# Reading an antibody interface: a RidA-family protein and its binder

A phenylalanine on a helix is the landmark of this site. In the starting design, three residues from the first heavy-chain loop press against it: two more phenylalanines and a leucine. Around this greasy centre lies a ring of charged residues, both acidic and basic, and most of the story is about how the antibody meets those two kinds of surface.

The target is a RidA family protein from Streptomyces sp. NBC_00322. Proteins of this family are best known for clearing reactive enamine and imine intermediates. The binder is an antibody Fv, a heavy-chain and a light-chain variable domain. Every structure here is a model, and every verdict on binding comes from computed interface scores, not from an experiment.

Target sequence: MAISRTTSGPGLPTGFPFSLAAQANGICYISGMPALDADGKFIEGTFREEADRAWGAIFSIAEAAGYALDDMVFVQIVLADIGHYAEVNQWWRAQFPDVDRAPARFTFQAGALPFGAKIEIQAVVAHAQ

Starting design: VH: EVQLQQSGPVLVKPGASVKISCKASGYFFSLFSMHWVRQSNGKSLEWIGRIDPSRGKTSYKHNFKDKASLTVDKSSSTAYMELHSLTSEDSAVYYCARRSLDYWGQGTTLTVSS VL: QAVVTQESALTTSPGETVTLTCRSSTGAVTKKNSANWVQEKPDHLFTGLIAGTDFRLPGVPARFSGSLIGDKAALTITGAQTEDEAIYFCALDHKYRFVFGGGTKLTVL

The two are predicted to dock like this:
């Protein structure tokens, strides 16, 4: 059983001292992503703009690692301001309208996020055995 | 903006095979399953099957297992359904629909006529 | 295999509240076989309205809502409008497989 790592790929952020994803035994841990563009640059925006971009970065890494949205099993949502909790829940239901298909989730407010980000998202994906 | 653009109408003779395309745009194609559905004689809808584009994994309604073959081309963001051994009872409008049935293609009319 | 049953036709008037239902032959509609509602307008124009039984999809007017009522799924249109005249399909989703109902033709007069 080998550990596979995603460190680069078309449209994936670069220049970080960690793997974008690491997987073994059908379970893949995707690195936390703030609102990064395809060149790996942080793009400041409104809360919603940053959430959408961070999620897009997660999608790009999941796709490169061979996983789909329905393969998500655990998602961490880290907020600069917990006052966005209701907005993130509305946004979340759009991604996972069926609760029986939604991943487990952890949501909290950090003291600070890299780049002064408003949100950072981390995901774990898995293939059924 | 999410769009699903299907190939045009098809008229074929019994016994033929046909391949219907569904080109997706405006979202991460590989992360969203694609469903295929048919509507016969303007009546109820019948689910045919699903494909998960990330690994090409398919699932079919039992009566379509030998009738339909679902594939994808990830590089062109296109899903395909091939229908085999066509009979007049296969004449219908065929749709692709994205995960959760939120977005639908415009439909492809298939006419099987002797 | 489950059979999904809907009213074949309903008639309402502009401003009225109308409820369409969706029943499974195998038991109650639950979170395990959640309902999806789809609208068909003329010339085969299909649009998703509700997913996961009660989540209104983006861009869908607020007058549409989904729920469970007893052992059935329901689509409620609060303050029906003339453009809501359409066929409404329920699809029950069990383990990523859909079973469609026969559709309800809603007439708004």
């Amino acid at each position: 059983m080998a550990i596979s790592r995603t460190t680069s790929g078309p449209g994936l952020p670069t220049g970080f001292p960690f793997s974008l994803a690491a997987q073994a035994n059908g379970i893949c841990y995707i690195s936390g992503m703030p609102a990064l563009d395809a060149d790996g640059k942080f793009i400041e925006g409104t809360f919603r703009e940053e959430a959408d971009r961070a999620w897009g970065a997660i999608f790009s890494i999941a796709e490169a690692a061979g996983y789909a949205l329905d393969d998500m099993v655990f998602v961490q949502i880290v907020l600069a301001d917990i006052g966005h909790y209701a907005e993130v829940n509305q946004w979340w239901r759009a991604q996972f309208p069926d609760v029986d298909r939604a991943p487990a989730r952890f949501t909290f407010q950090a003291g600070a996020l890299p780049f002064g980000a408003k949100i950072e998202i981390q995901a774990v994906v898995a293939h059924a055995q | 903006e999410v769009q699903l653009q299907q190939s045009g109408p098809v008229l074929v003779k019994p016994g033929a095979s046909v391949k219907i395309s569904c080109k997706a745009s405006g979202y991460f194609f590989s992360l969203f399953s694609m469903h295929w559905v048919r509507q016969s004689n303007g009546k109820s809808l019948e689910w045919i099957g699903r494909i998960d584009p990330s690994r090409g994994k398919t699932s079919y309604k039992h009566n379509f297992k030998d009738k339909a073959s679902l594939t994808v081309d990830k590089s062109s963001s296109t899903a395909y359904m091939e229908l085999h051994s066509l009979t007049s009872e296969d004449s219908a409008v065929y749709y692709c629909a994205r995960r959760s049935l939120d977005y639908w293609g415009q439909g492809t009319t298939l006419t099987v006529s002797s | 295999q489950a059979v999904v049953t809907q009213e074949s036709a309903l008639t309402t008037s502009p401003g009225e509240t109308v409820t369409l239902t969706c029943r499974s032959s195998t038991g109650a509609v639950t979170k395990k076989n959640s309902a999806n509602w789809v609208q068909e307008k003329p010339d085969h124009l299909f649009t998703g309205l509700i997913a996961g039984t009660d989540f209104r999809l983006p861009g869908v007017p607020a007058r549409f809502s989904g729920s469970l009522i007893g052992d059935k799924a329901a689509l409620t249109i609060t303050g029906a409008q003339t453009e809501d005249e359409a066929i409404y399909f329920c699809a029950l989703d069990h383990k990523y497989r859909f079973v469609f109902g026969g559709g309800t033709k809603l007439t708004v007069l």

Residues are numbered sequentially along each chain. The landmark is target Phe59. Heavy-chain Phe28, Leu31 and Phe32 gather on it, while heavy-chain Arg99 pairs with target Asp70. On the other side, light-chain Lys32 pairs with target Asp100, light-chain Asp54 with target Arg93, and light-chain Asp93 with target Arg101. Each round below changed one residue of the working design, which was replaced only when a mutation was predicted to improve it.

## The light chain beside Pro97 and Arg101

The first round took light-chain Ala51 to Ile. Ala51 is a framework residue next to the second light-chain loop, and its small side chain rested against target Pro97. The predicted change in binding was a large decrease, so the starting design remained the working design. The model could not place this variant reliably, so there are no new contacts to interpret. One possible reason is size: isoleucine is much bulkier than alanine.

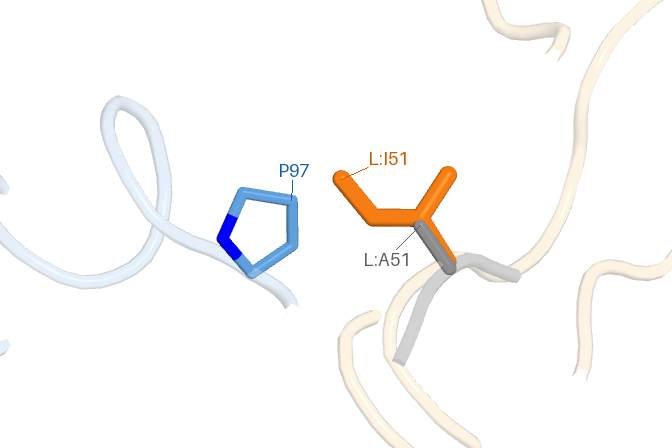
Light-chain Ala51 to Ile beside target Pro97, laid onto the earlier design's pose, with the old side chain gray, the new one orange and the target blue. Each close-up shows one of several predicted models, with close polar atoms joined by dashes; the text goes by what most predictions agree on, which may be fewer bonds.

The next round took light-chain Lys95 to Asp, in the third light-chain loop. Lys95 made only slight contact with target Arg101, and both residues are positively charged. The Asp95 variant was predicted to bind the target more tightly than the design it came from, and it became the working design. The contact with Arg101 stayed slight, so the likely gain is in charge: a negative residue now sat near a positive one.

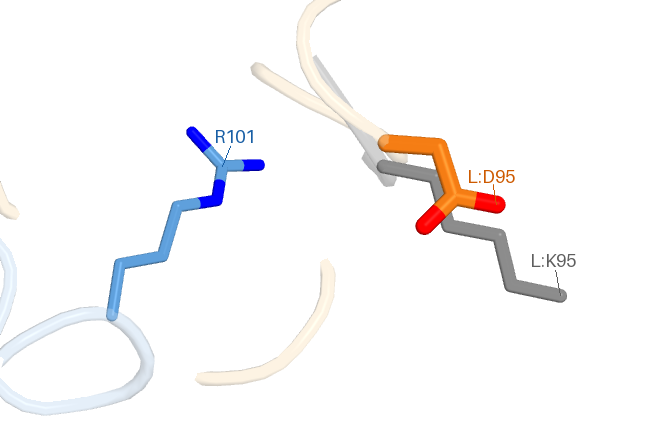
Light-chain Lys95 to Asp, with target Arg101.

## The Phe59 helix and the Arg101 edge

Attention then moved to the first heavy-chain loop, with Phe28 to Ile. Phe28 lay across target Gly56, Phe59 and Ser60. Scoring suggested poorer binding to the target, and the mutation was dropped. Ile28 kept its contact with Phe59 but lost those with Gly56 and Ser60. Isoleucine is apolar too, but it is smaller and has no aromatic ring, which probably left less of the helix covered.

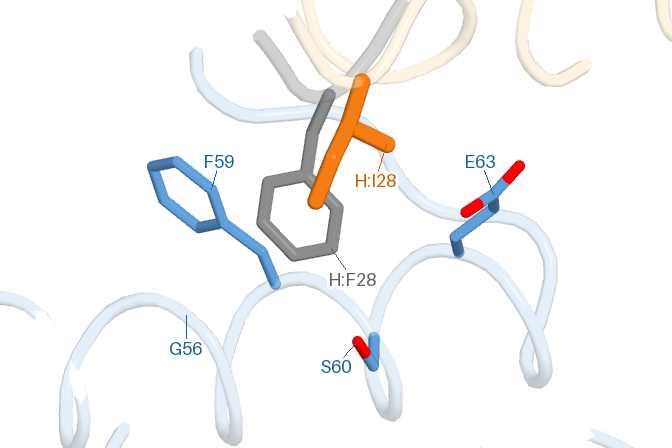
Heavy-chain Phe28 to Ile, with target Gly56, Phe59, Ser60 and Glu63.

The following round returned to light-chain position 95, now Asp95 to Ser. The aspartate still touched target Arg101 only lightly. Introduced into the binder, serine gave a predicted affinity that was compromised, and Asp95 stayed. Ser95 had no steady contact with the target, and a new contact between heavy-chain Leu31 and target Glu63 did not make up for it. Serine is polar but uncharged, so this result fits the idea that negative charge is what helps near Arg101.

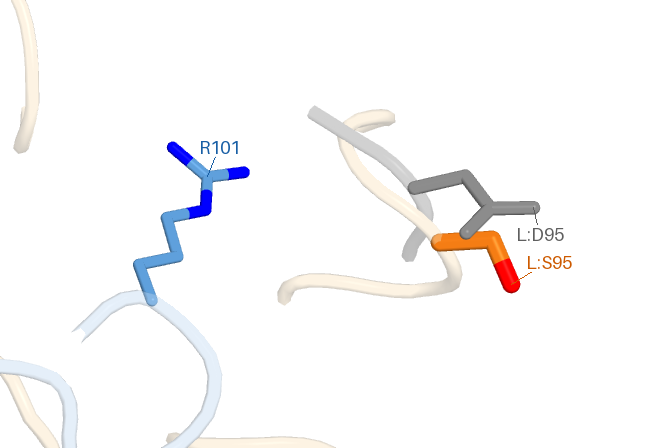
Light-chain Asp95 to Ser, with target Arg101.

Next came heavy-chain Leu31 to Arg. Leu31 sat against target Phe59 and Ala68, and its backbone shared a hydrogen bond with the backbone of target Leu69. The mutation was predicted to weaken binding by a wide margin, and it was rejected. Arg31 still touched Phe59, but the other contacts of Leu31 were gone, and heavy-chain Phe28 and Phe32 lost their hold on Phe59 as well. New salt bridges did form, from heavy-chain Arg55 to target Asp71 and from heavy-chain Lys74 to target Glu63, yet the prediction was still much worse. A charged side chain is probably a poor match for this apolar patch.

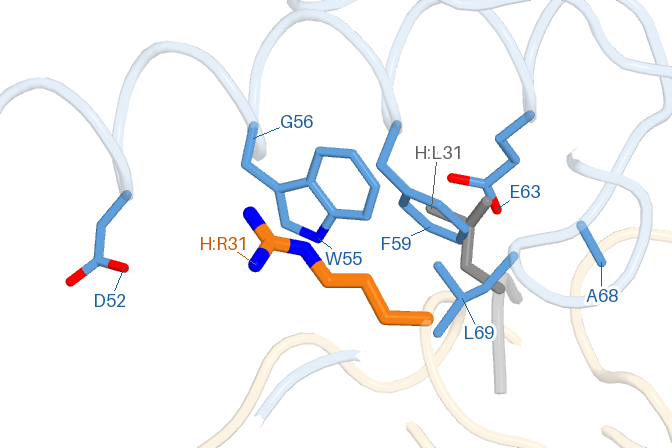
Heavy-chain Leu31 to Arg, with target Asp52, Trp55, Gly56, Phe59, Glu63, Ala68 and Leu69.

The same position was then changed from Leu31 to Met, starting from the same contacts. It would seem that methionine leaves the predicted affinity higher, and this variant became the working design. Met31 reached target Trp55, Phe59 and Leu69, although the contact with Ala68 and the backbone hydrogen bond to Leu69 did not appear in this model. Elsewhere, heavy-chain Asp52 no longer sat close to the like-charged target Asp71. Methionine is apolar, long and flexible, which may suit a patch made of several hydrophobic residues.

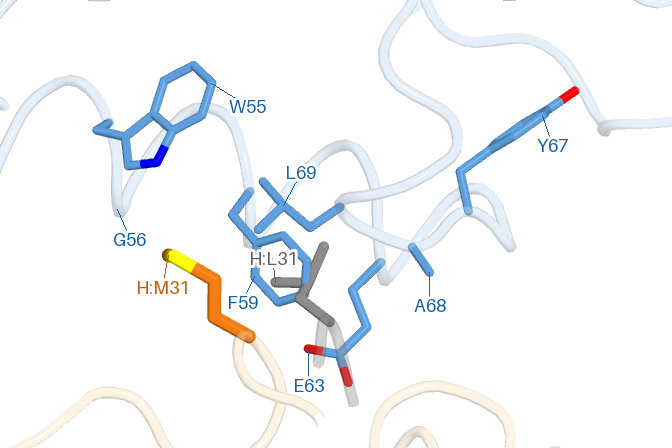
Heavy-chain Leu31 to Met, with target Trp55, Gly56, Phe59, Glu63, Tyr67, Ala68 and Leu69.

## Heavy-chain 55, near Asp71 and His127

Heavy-chain Arg55, in the second heavy-chain loop, was changed to Lys. The arginine formed a salt bridge with target Asp71 and a hydrogen bond with target His127. The predicted change in binding was essentially none, so the working design kept its arginine. Lys55 held the salt bridge to Asp71 and settled against target Tyr67, but the bond to His127 was lost. Both residues carry a positive charge, which is probably why the swap cost so little.

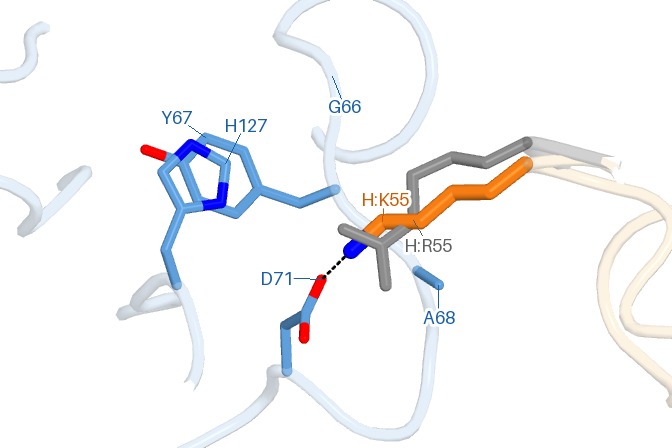
Heavy-chain Arg55 to Lys, with target Gly66, Tyr67, Ala68, Asp71 and His127.

## The light-chain loops facing Arg93 and Arg101

Light-chain Asp54 to Ser came next, in the second light-chain loop. Asp54 made a salt bridge with target Arg93. The Ser54 variant was predicted to bind the target less tightly than the working design, and it was not kept. Ser54 only grazed Arg93, and heavy-chain Arg55 also lost its hydrogen bond to His127. The simplest reading is that serine has no charge with which to answer the arginine.

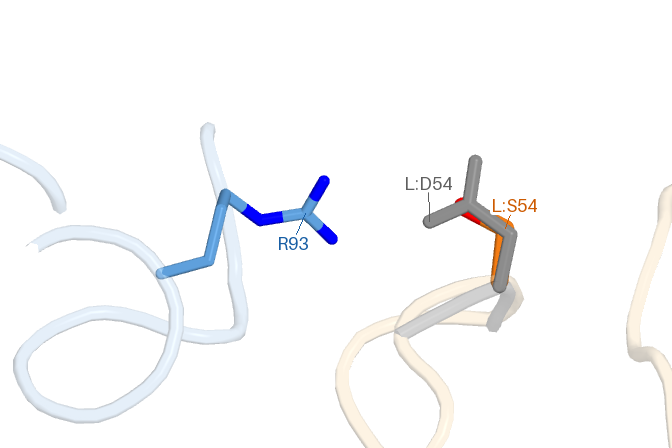
Light-chain Asp54 to Ser, with target Arg93.

In the third light-chain loop, Asp93 was changed to Tyr. Asp93 made a salt bridge with target Arg101 but also sat near target Asp98, a residue of its own charge. Scoring suggested much poorer binding, and Asp93 was retained. On paper, Tyr93 looked well engaged, touching both Asp98 and Arg101 and forming a hydrogen bond with the arginine. Those contacts apparently did not repay the loss of the opposite charge.

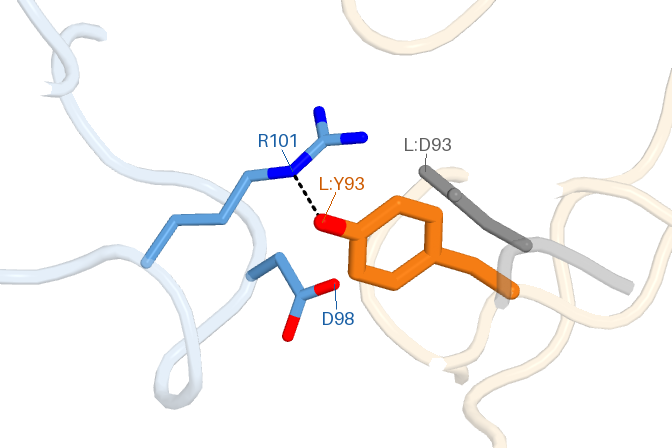
Light-chain Asp93 to Tyr, with target Asp98 and Arg101.

The next round changed light-chain Gly52 to Pro. Gly52 is in the second light-chain loop and came only lightly near target Arg93, Pro97 and Asp98. The predicted affinity was badly compromised, and the glycine stayed. The model gave no trustworthy placement for this variant, so its contacts say nothing. Proline is bulkier and more rigid than glycine, and either property could be to blame.

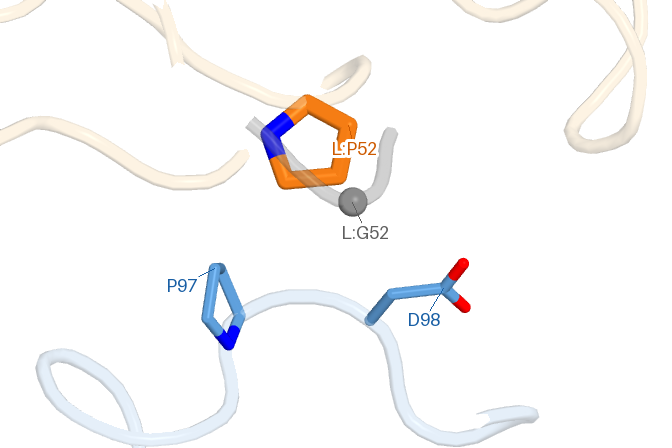
Light-chain Gly52 to Pro, with target Pro97 and Asp98.

Gly52 was then changed to Trp, the largest side chain available. In this computational screen it was predicted to weaken binding greatly, and it too was set aside. Trp52 did gain contact with target Ala94 and Pro97, but the whole binder shifted on the target. Heavy-chain Phe28 came away from Phe59, Met31 from Leu69, and Arg55 lost its bond to His127. New contacts from heavy-chain Ser30 to Phe59 and from heavy-chain Arg99 to the backbone of Ala94 did not offset this. A side chain this large probably cannot fit here without disturbing the rest of the interface.

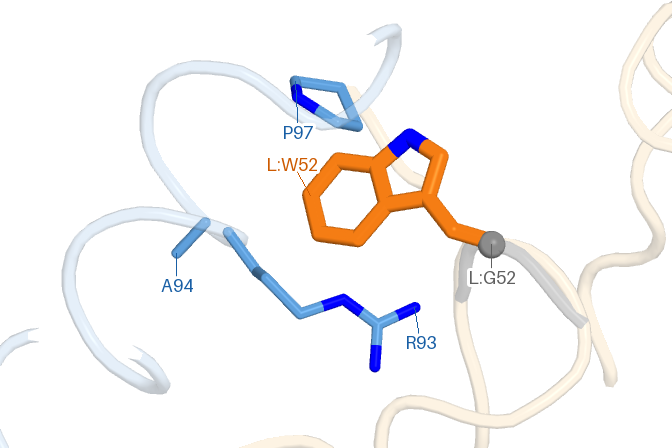
Light-chain Gly52 to Trp, with target Arg93, Ala94 and Pro97, the old binder laid onto the new pose.

## The heavy-chain side, near Asp70 and Phe59

Heavy-chain Asp52 to Glu was a small change in the second heavy-chain loop, lengthening the side chain while keeping its charge. Asp52 had only marginal contact with target Ala68. It would seem that glutamate leaves the predicted affinity higher, and this variant became the working design. The contacts do not readily explain why, since Glu52 ended up close to target Asp70, which is also negative. Heavy-chain Ser54 gained a hydrogen bond to the backbone of target Tyr67, which may be part of the answer.

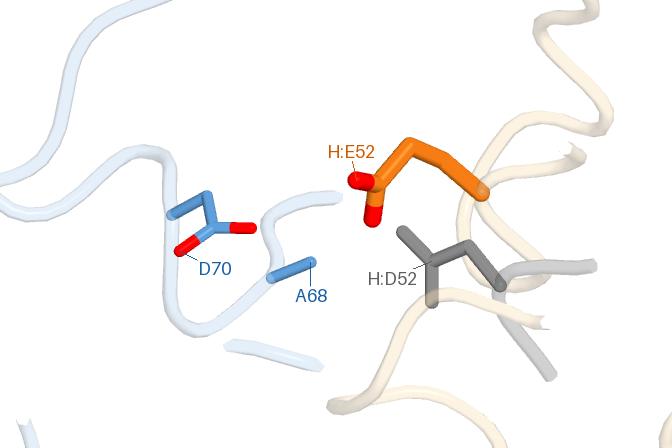
Heavy-chain Asp52 to Glu, with target Ala68 and Asp70.

Heavy-chain Phe32 to Tyr followed, back in the first loop. Phe32 rested on target Phe59 and Leu69. The predicted change in binding was about none, so phenylalanine stayed. Tyr32 touched the same two residues, while neighbouring Phe28 lost its contact with Gly56. Both side chains are aromatic and similar in size, which probably explains the near tie.

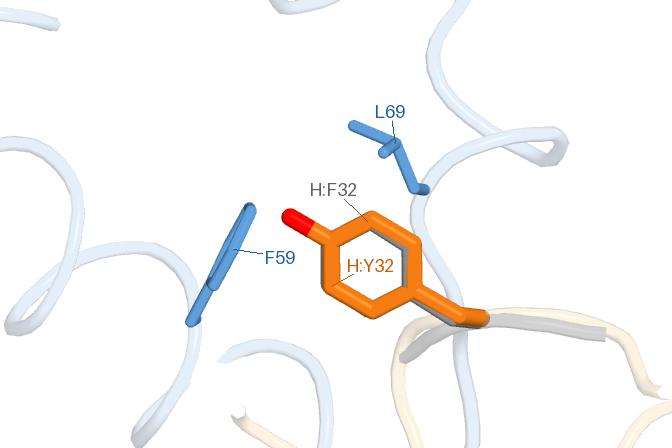
Heavy-chain Phe32 to Tyr, with target Phe59 and Leu69.

## Light-chain 52 and heavy-chain 99

Light-chain Gly52 was changed once more, this time to Val, from the same light contacts with Arg93, Pro97 and Asp98. The Val52 variant was expected to bind the target less tightly than the working design, and glycine was kept. Val52 gained contact with Pro97 and Asp98, but its neighbours paid: light-chain Ser34 lost its hydrogen bond to Asp98, Ala51 its contact with Pro97, and heavy-chain Ser54 its bond to Tyr67. Even a moderate side chain seems to crowd this spot.

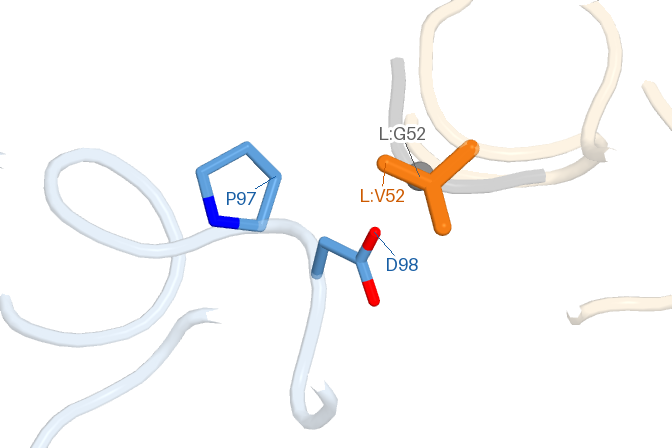
Light-chain Gly52 to Val, with target Pro97 and Asp98.

Heavy-chain Arg99 to Asn altered the third heavy-chain loop. Arg99 lay against target Leu69 and Asp70, formed a salt bridge with Asp70, and made a hydrogen bond to the backbone of target Gln95. Scoring suggested much poorer binding, and the arginine stayed. Asn99 barely reached Leu69 and Asp70. Heavy-chain Arg50 formed its own salt bridge with Asp70, but this did not rescue the prediction. Asparagine is shorter and uncharged, so it probably cannot do the several jobs arginine did.

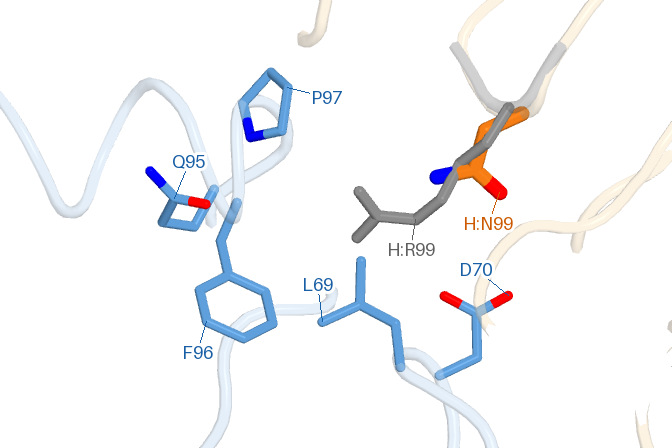
Heavy-chain Arg99 to Asn, with target Leu69, Asp70, Gln95, Phe96 and Pro97.

## The finished interface and what this target wants

The best design overall carries three changes from the start: light-chain Lys95 to Asp, heavy-chain Leu31 to Met and heavy-chain Asp52 to Glu. It was predicted to bind far better than the starting design, with a confidently modelled interface.

Final design: VH: EVQLQQSGPVLVKPGASVKISCKASGYFFSMFSMHWVRQSNGKSLEWIGRIEPSRGKTSYKHNFKDKASLTVDKSSSTAYMELHSLTSEDSAVYYCARRSLDYWGQGTTLTVSS VL: QAVVTQESALTTSPGETVTLTCRSSTGAVTKKNSANWVQEKPDHLFTGLIAGTDFRLPGVPARFSGSLIGDKAALTITGAQTEDEAIYFCALDHDYRFVFGGGTKLTVL

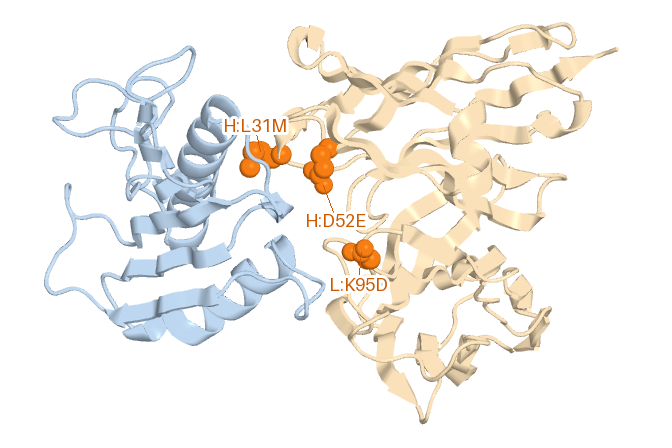
The whole final complex, with the target pale blue, the binder pale orange and the side chains that differ from the start as orange spheres.

Around Phe59, the predictions favor apolar side chains from the first heavy-chain loop. Position 28 did better with phenylalanine than with isoleucine, position 32 accepted either phenylalanine or tyrosine, and position 31 favored methionine over leucine, with arginine a poor choice.

Around the charged rim, they favor opposite charges. Target Arg93 and Arg101 call for aspartate at light-chain 54, 93 and 95, and uncharged replacements fared worse at all three. Asp70 calls for arginine at heavy-chain 99, while a positive residue at heavy-chain 55, either arginine or lysine, serves Asp71.

Near Pro97, they favor keeping the light chain small: glycine at 52, where proline, tryptophan and valine all did worse, and alanine at 51, where only isoleucine was tried. Glutamate at heavy-chain 52 is also favored over aspartate, though the reason remains open.

The broader lesson is that extra contacts are not a goal in themselves. Several rejected mutations touched more of the target at their own position, yet lost a needed charge or disturbed their neighbours.